# Fitting a minibinder to a 4Fe-4S binding protein

A surface that mixes aromatic rings with charged side chains poses an awkward chemical problem. A binder has to shelter the oily parts from water while leaving each charge either solvated or paired. This site, on a 4Fe-4S binding protein from Pseudomonadota, also presented loops with backbone groups open to hydrogen bonding.

The target sequence, possibly one domain of the protein: MPLTNHPVSPAPPAPARKARVRPVRAPLPAIDAARCTGCGRCIAVCPVHVLSFHTERWTKFAVLVEADPCTGCSLCEARCPFNAITMRPAGEVRPHGA

The starting minibinder, 93 residues long: SQKGEKMEEVIFDFYSVAAMGEGLEGVKAVLAKNAKKFTKEDLKDLQKVGEYLLKNAKPDMDLEAREKLMEKAVKTLMSEENAKAVQAVAESN

The two are predicted to dock like this:
């Protein structure tokens, strides 16, 4: 009995690219606390309300509090006048406190 | 205290408008937005802090420098009572 029952022929290829049956997970906002001044523009613009204020001693900055509702729309990044927000691949960003 | 929390929020807004370069008009706008929340004496304390931050806050300050700047503004420019109220809130954050 061979150690494998069948020689490896690749399965028939999946249909061409339109068969991307699961969307790539949306990017998430990474907030740089040092650049963030706590102005709140990103919180106000977020249509799904995944951003909130966090205060730490004498500083206030925006944080991502929930990842799942985020659609990756990038409005928060675009609205930030301090360039404190960068949209990054979802695996690189964790919600605050996670 | 509730007053300390309200004052700290105003001071954070001063930092933001100062770092953005909104000038004295930005500081005045923050004061006007909050005028009904405070006595005239408290607004004078806040104005001193706002004008100090306007001169000294910069975009992209590292967090340690920002914390020292904010603490210095509160301790040196506000009445002892107001400084203690804001400081207690900051230490509980």
């Amino acid at each position: 009995m061979p150690l494998t029952n069948h020689p490896v022929s690749p399965a028939p290829p999946a249909p061409a690219r339109k068969a991307r049956v699961r969307p790539v997970r949306a990017p998430l906002p990474a907030i740089d606390a040092a650049r963030c001044t706590g102005c709140g523009r990103c919180i106000a613009v977020c249509p799904v309300h995944v951003l909130s204020f966090h205060t730490e001693r004498w500083t206030k900055f925006a944080v991502l509090v929930e990842a799942d509702p985020c659609t990756g729309c990038s409005l928060c990044e675009a609205r930030c006048p301090f360039n404190a927000i960068t949209m990054r691949p979802a695996g690189e960003v964790r919600p605050h406190g996670a | 205290s509730q007053k300390g929390e309200k004052m700290e929020e105003v001071i954070f807004d001063f930092y933001s408008v100062a770092a953005m370069g909104e000038g004295l008009e930005g500081v005045k706008a923050v004061l006007a937005k909050n005028a009904k929340k405070f006595t005239k004496e408290d607004l004078k304390d806040l104005q001193k802090v706002g004008e100090y931050l306007l001169k000294n806050a910069k975009p992209d300050m590292d967090l340690e420098a920002r914390e020292k700047l904010m603490e210095k503004a509160v301790k040196t420019l506000m009445s002892e009572e107001n400084a203690k109220a804001v400081q207690a809130v900051a230490e509980s954050n």

All structures and binding effects described here were predicted by a model, not measured in experiments.

At the start, binder helix 1 ran past target K60, T37 and F82, while helices 4 and 5 gathered around target R57 and W58. Each candidate was compared with the baseline, meaning the best design up to that point. Substitutions always refer to the binder.

## E71W

Binder E71, on helix 4, formed a salt bridge with target R57 and lay against W58. With tryptophan there, the candidate was far less likely to bind, by the model. The new ring still met W58, but the bridge vanished, as did several contacts from binder Q87 and N93. Lost charge and added bulk may both have mattered.

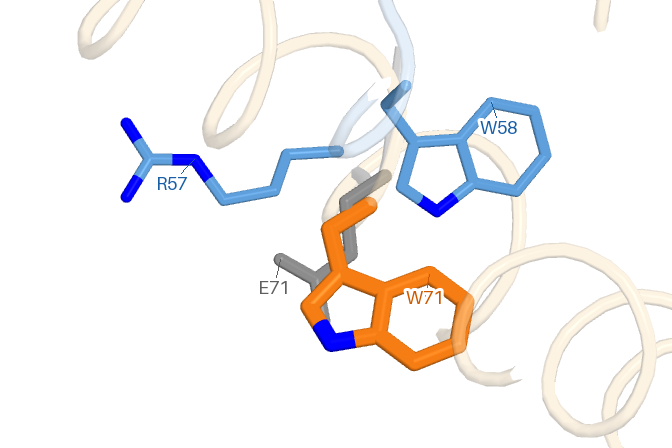
E71W beside target R57 and W58, with the old side chain gray, the new one orange and the target's residues blue. Throughout, dashed lines are the polar contacts of just the one model drawn; only those that persist from model to model count as bonds in the text.

## S16N + L77Q

On helix 1, S16 hydrogen-bonded to target T37 and touched C39, while L77 on helix 4 had no regular partner on the target. The model rated this pair more likely to bind, and it became the baseline. N16 kept the same contacts and Q77 added none, so the contacts left the gain unexplained.

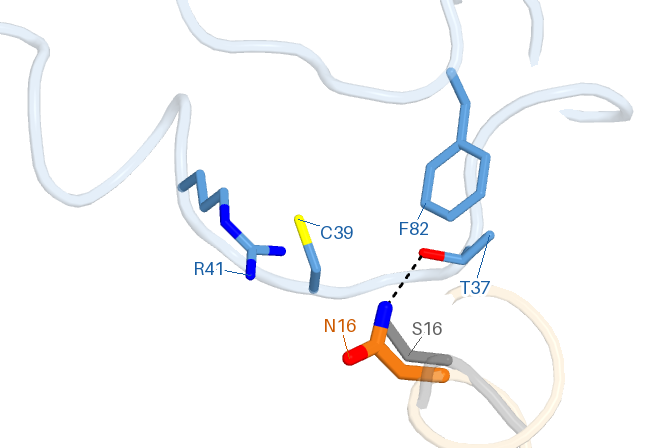
S16N near target T37, C39, R41 and F82.

## L31M + A90M

L31 on helix 2 made no lasting target contact, and A90 on helix 5 touched target W58. Predicted binding hardly moved, and the baseline stayed. M90 also reached target R57, while W58 gained a hydrogen bond from binder E91 and lost binder V86, possibly an even trade.

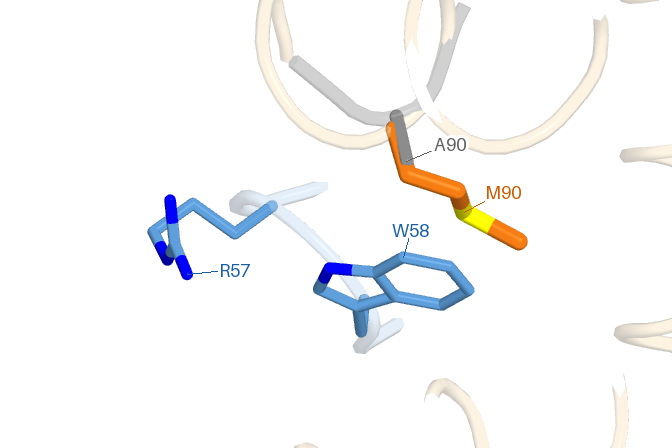
A90M beside target R57 and W58.

## N16Y

Tyrosine replaced the asparagine that hydrogen-bonded to target T37 and touched C39. Binding became much less likely, by the model. Y16 reached target F82 and hydrogen-bonded to R41, but gave up the bond to T37. A compact polar group apparently suited this loop better than a ring with more partners.

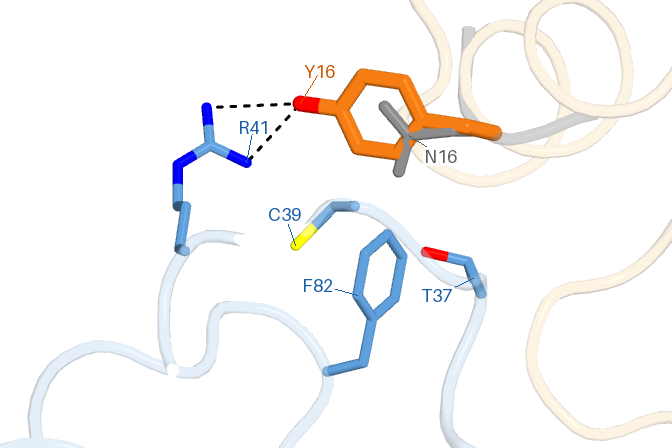
N16Y among target T37, C39, R41 and F82.

## N93L

The binder's last residue, N93, lay along target T55, E56 and R57, hydrogen-bonding to the R57 backbone. Leucine left the design about as likely to bind in the model and was not kept. It only grazed T55, and new contacts between binder E91 and target W58 may have compensated.

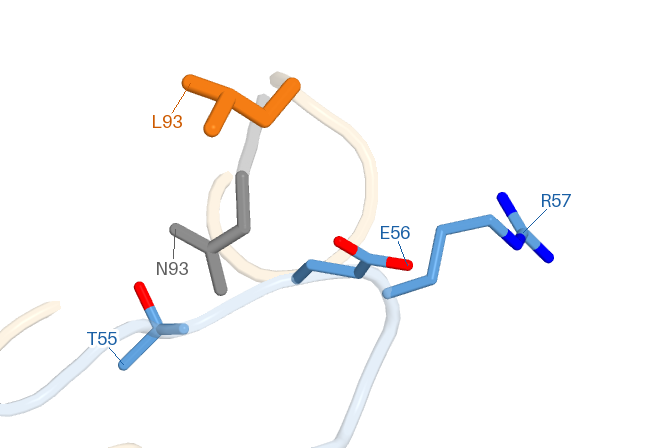
N93L with target T55, E56 and R57.

## M20F + E67H

M20 on helix 1 rested against target P81 and F82, while E67 on helix 4 paired with target R57 and touched W58. The model judged this candidate far less likely to bind. F20 kept its partners, but H67 exchanged the salt bridge for a backbone hydrogen bond and left W58. Binder A19 also lost its contacts. Either substitution could have been responsible.

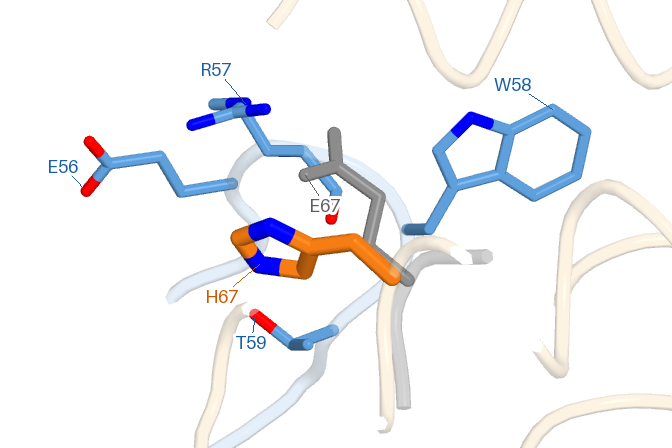
E67H near target E56, R57, W58 and T59.

## A19M

A19 on helix 1 offered just a methyl group to target T37 and F82. Methionine made the design more likely to bind, by the model, and joined the baseline. Its partners were the same, so the longer, flexible side chain probably covered them more fully.

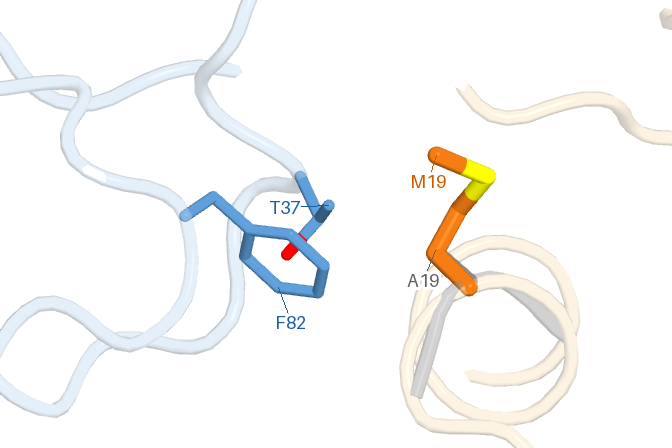
A19M beside target T37 and F82.

## F12Y + N16W

F12 on helix 1 nestled among target T55, W58, T59 and K60, and N16 hydrogen-bonded to target T37. Together, the substitutions lowered the predicted likelihood of binding. Y12 preserved its contacts, whereas W16 lost the hydrogen bond. That echoed N16Y, although the added hydroxyl at position 12 could also have contributed.

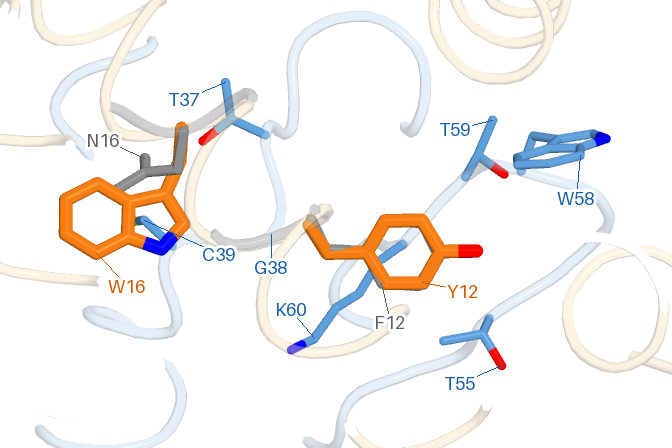
F12Y + N16W with target T37, C39, T55, W58, T59 and K60.

## T39S

Binder T39 sat in a loop with no consistent target contact. Serine made little difference to the model's verdict and was dropped. It did not engage the target either, which probably made the missing methyl group unimportant.

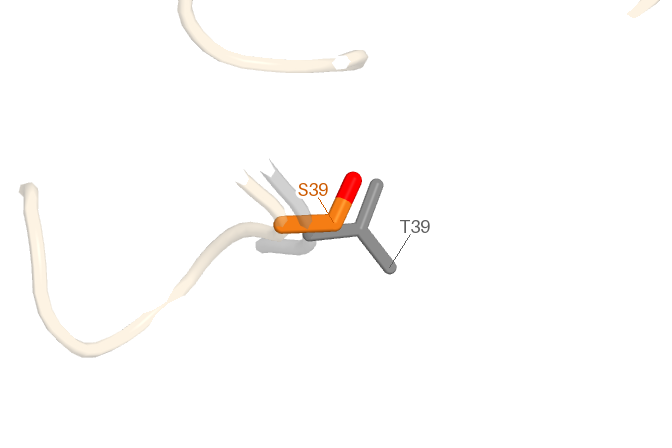
T39S, with no target residue close enough to draw.

## N93Y

Tyrosine took the place of N93, alongside target T55, E56 and R57. By the model, binding was about equally likely, so the baseline stood. Y93 retained T55 and E56 but let go of R57, which formed a salt bridge with binder E91 instead. This end of the binder seemed able to rearrange at little cost.

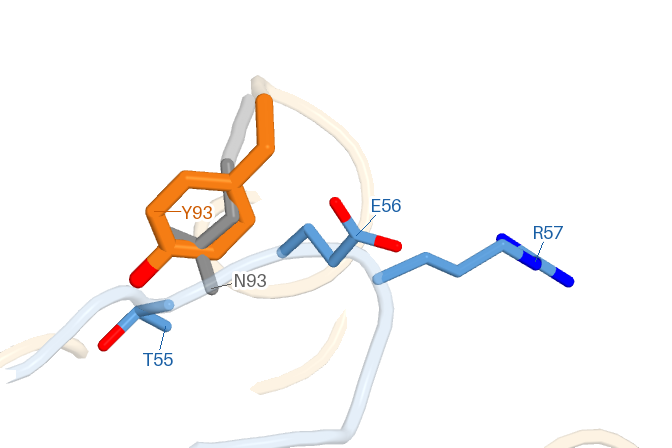
N93Y alongside target T55, E56 and R57.

## K6L + E9D

On helix 1, K6 had no stable target contact, while E9 formed a salt bridge with target K60. The candidate came out level in predicted binding and was not carried forward. L6 remained uninvolved, and the shorter D9 scarcely reached K60, suggesting that the bridge contributed little.

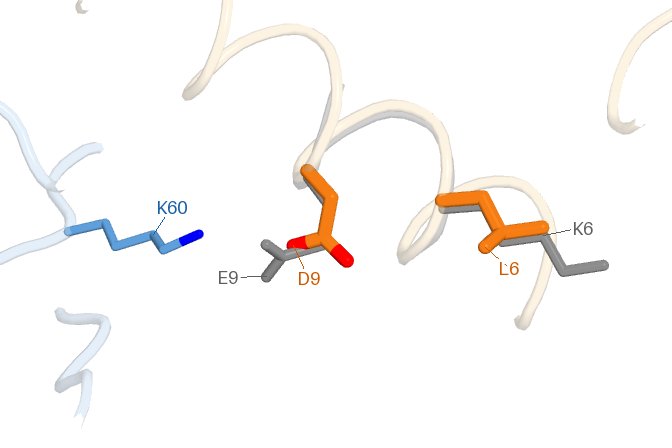
K6L + E9D with target K60.

## M19L + M20E

Binder M19 covered target T37 and F82, and M20 covered P81 and F82. Replacing both left the design roughly as likely to bind, by the model, and the baseline held. L19 kept the same partners, while E20 traded P81 for a salt bridge with target R41. Contacts shifted elsewhere too, so gains and losses may have cancelled.

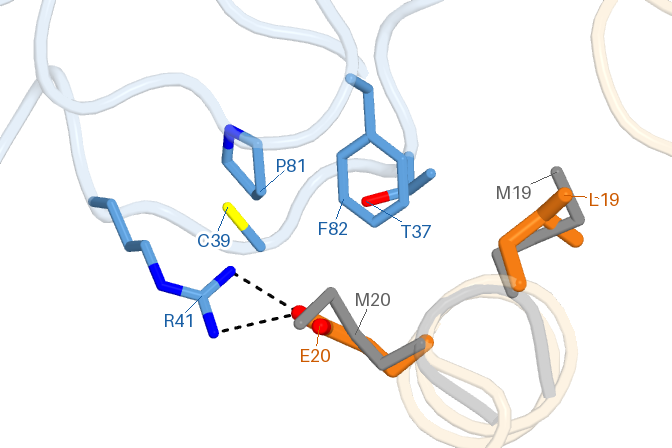
M19L + M20E near target T37, R41, P81 and F82.

## L63Y + R66F

On helix 4, L63 touched target A33, A34 and T59, while R66 hydrogen-bonded to the backbone of A33, A34 and C36. With aromatics at both positions, the model found binding far less likely. It could not place the candidate reliably, so the new contacts were unknown. Crowding against the target loop was one possible cause.

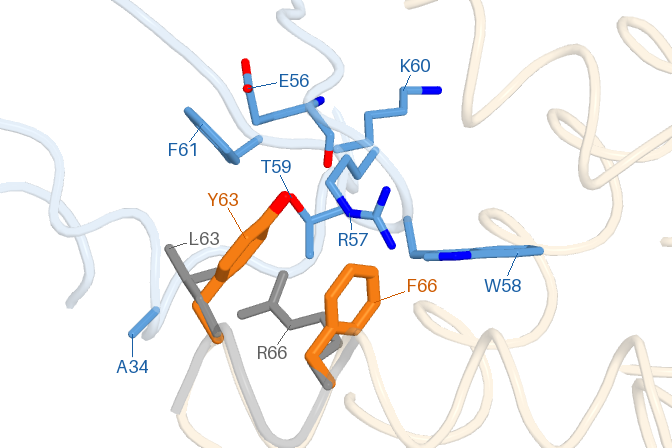
L63Y + R66F laid onto the earlier design's pose, near target A34, T59 and F61.

## F12P + A90E

Binder F12 contacted target T55, W58, T59 and K60, and A90 also met W58. This candidate was less likely to bind, by the model. P12 retained only K60, although E90 added hydrogen bonds to the target backbone. Proline removes the aromatic ring and tends to disrupt helices, making it the likelier culprit, but it was not tested alone.

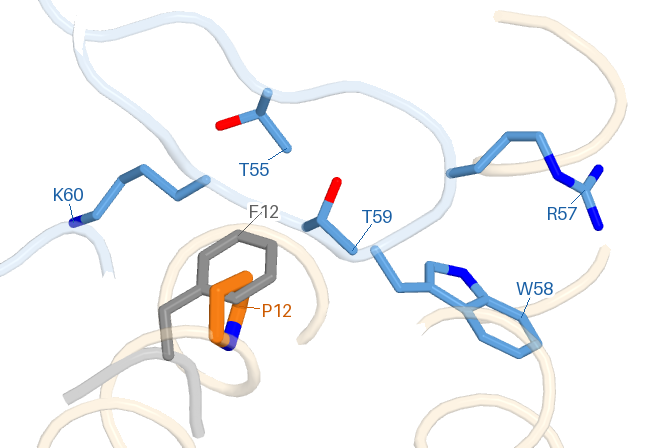
F12P among target T55, W58, T59 and K60.

## R66T

Besides bonding to the backbone of target A33, A34 and C36, binder R66 leaned on T59. Threonine left the modelled likelihood of binding essentially unchanged and was not adopted. T66 kept only the T59 contact. The hydrogen bonds therefore looked dispensable, and their loss alone was unlikely to explain L63Y + R66F.

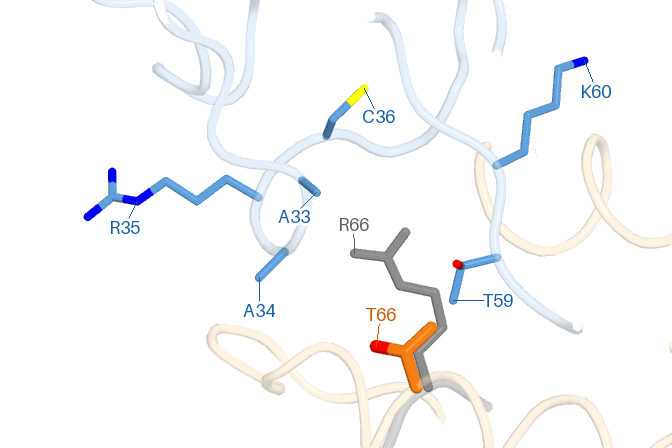
R66T near target A33, A34, C36 and T59.

## E8L + M20E

E8 on helix 1 only brushed target R57, while M20 lay against P81 and F82. The pair was more likely to bind, by the model, and became the baseline. L8 now rested on target W58, and E20 bridged to R41 while keeping F82. Both were plausible chemical matches. The earlier neutral result with E20 hinted at a role for leucine, but neither substitution was isolated.

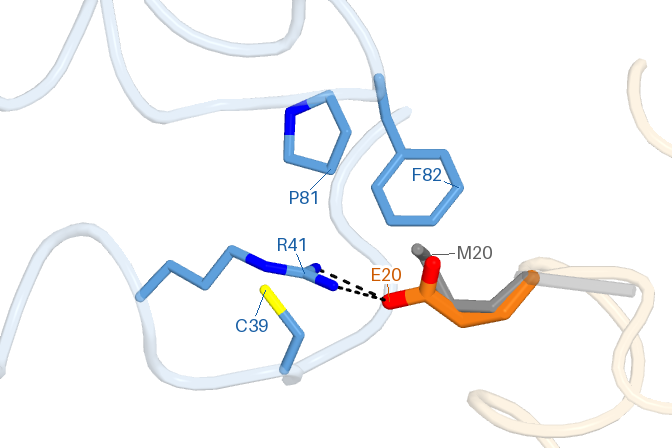
M20E beside target R41, P81 and F82.

## E67D + Q87V

Binder E67 formed a salt bridge with target R57, and both it and Q87 on helix 5 touched W58. The model saw no real change, so neither substitution was kept. D67 preserved the bridge and added hydrogen bonds to target T59 and the W58 backbone, while V87 still met W58. The shorter side chains apparently did comparable work.

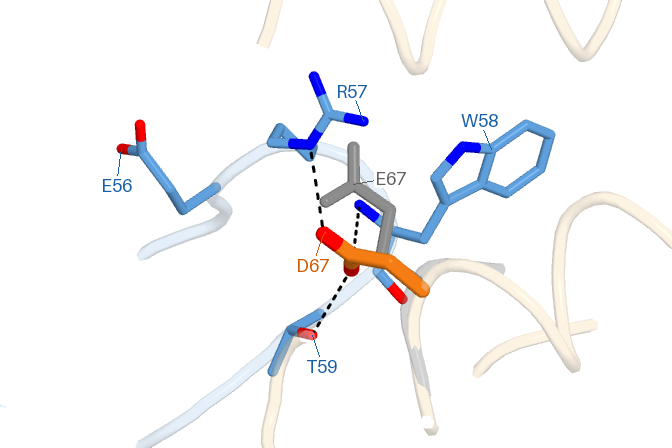
E67D with target R57, W58 and T59.

## E20M + E67R

Binder E20 and E67 paired with target R41 and R57, respectively. Without these acids, the design was about as likely to bind in the model, and the baseline remained. M20 regained target P81. R67 sat near the like charge of R57 but paired with target E56, while binder E64 took over the R57 bridge, perhaps offsetting the repulsion.

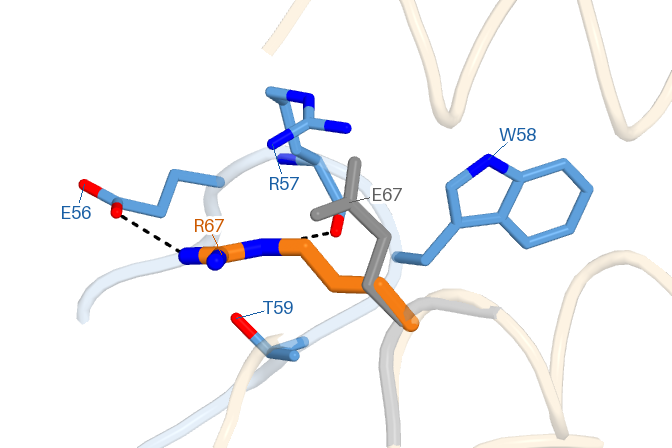
E67R near target E56, R57 and W58.

## E20F + E67K

The same acids, partners of target R41 and R57, were replaced by phenylalanine and lysine. By the model, binding became less likely. F20 spread across target C39, R41, P81 and F82, while K67 approached R57 with no compensating salt bridge. Repulsion may have hurt, but F20 had also appeared in an earlier unfavorable pair, so the cause stayed ambiguous.

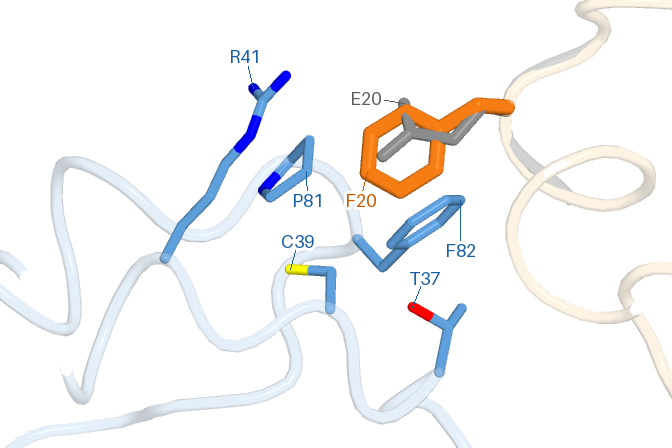
E20F among target C39, R41, P81 and F82.

## The resulting design

The best design carried E8L + S16N + A19M + M20E + L77Q. By the model, it was far more likely to bind than the start, and its interface was predicted with confidence.

Its sequence: SQKGEKMLEVIFDFYNVAMEGEGLEGVKAVLAKNAKKFTKEDLKDLQKVGEYLLKNAKPDMDLEAREKLMEKAVKTQMSEENAKAVQAVAESN

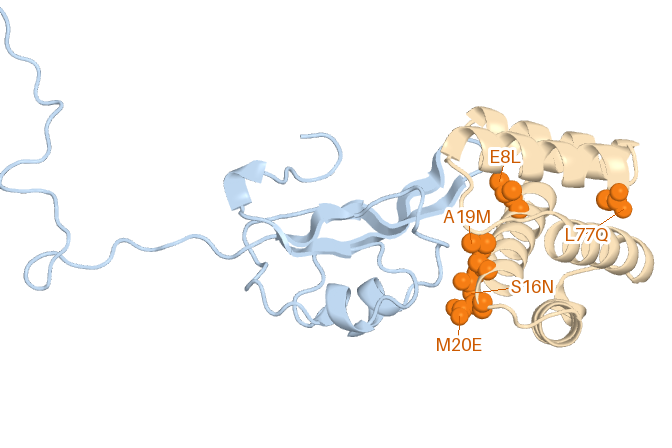
The final complex, with the target pale blue, the binder pale orange and side chains that differ from the start as orange spheres.

## What this target wants from a binder

The predictions favored a largely nonpolar cradle for target W58, built from binder L8, F12, M70, V74, V86 and A90, with E67 and E71 alongside. At the neighboring loops, they favored a compact hydrogen-bonding residue at binder position 16 for target T37, and methionine over alanine at 19 to cover T37 and F82. Position 20 accepted either glutamate facing target R41 or methionine against P81 and F82.

Several polar contacts seemed negotiable, including those from binder positions 9, 66 and 93. Position 67 accepted either acid, or arginine when the surrounding charges found new partners.

The clearest things to avoid were tryptophan at binder position 71 and tyrosine at 16. With less certainty, because they came in pairs, the predictions also disfavored tryptophan at 16, proline at 12, aromatics at both 63 and 66, and phenylalanine at 20 combined with histidine or lysine at 67.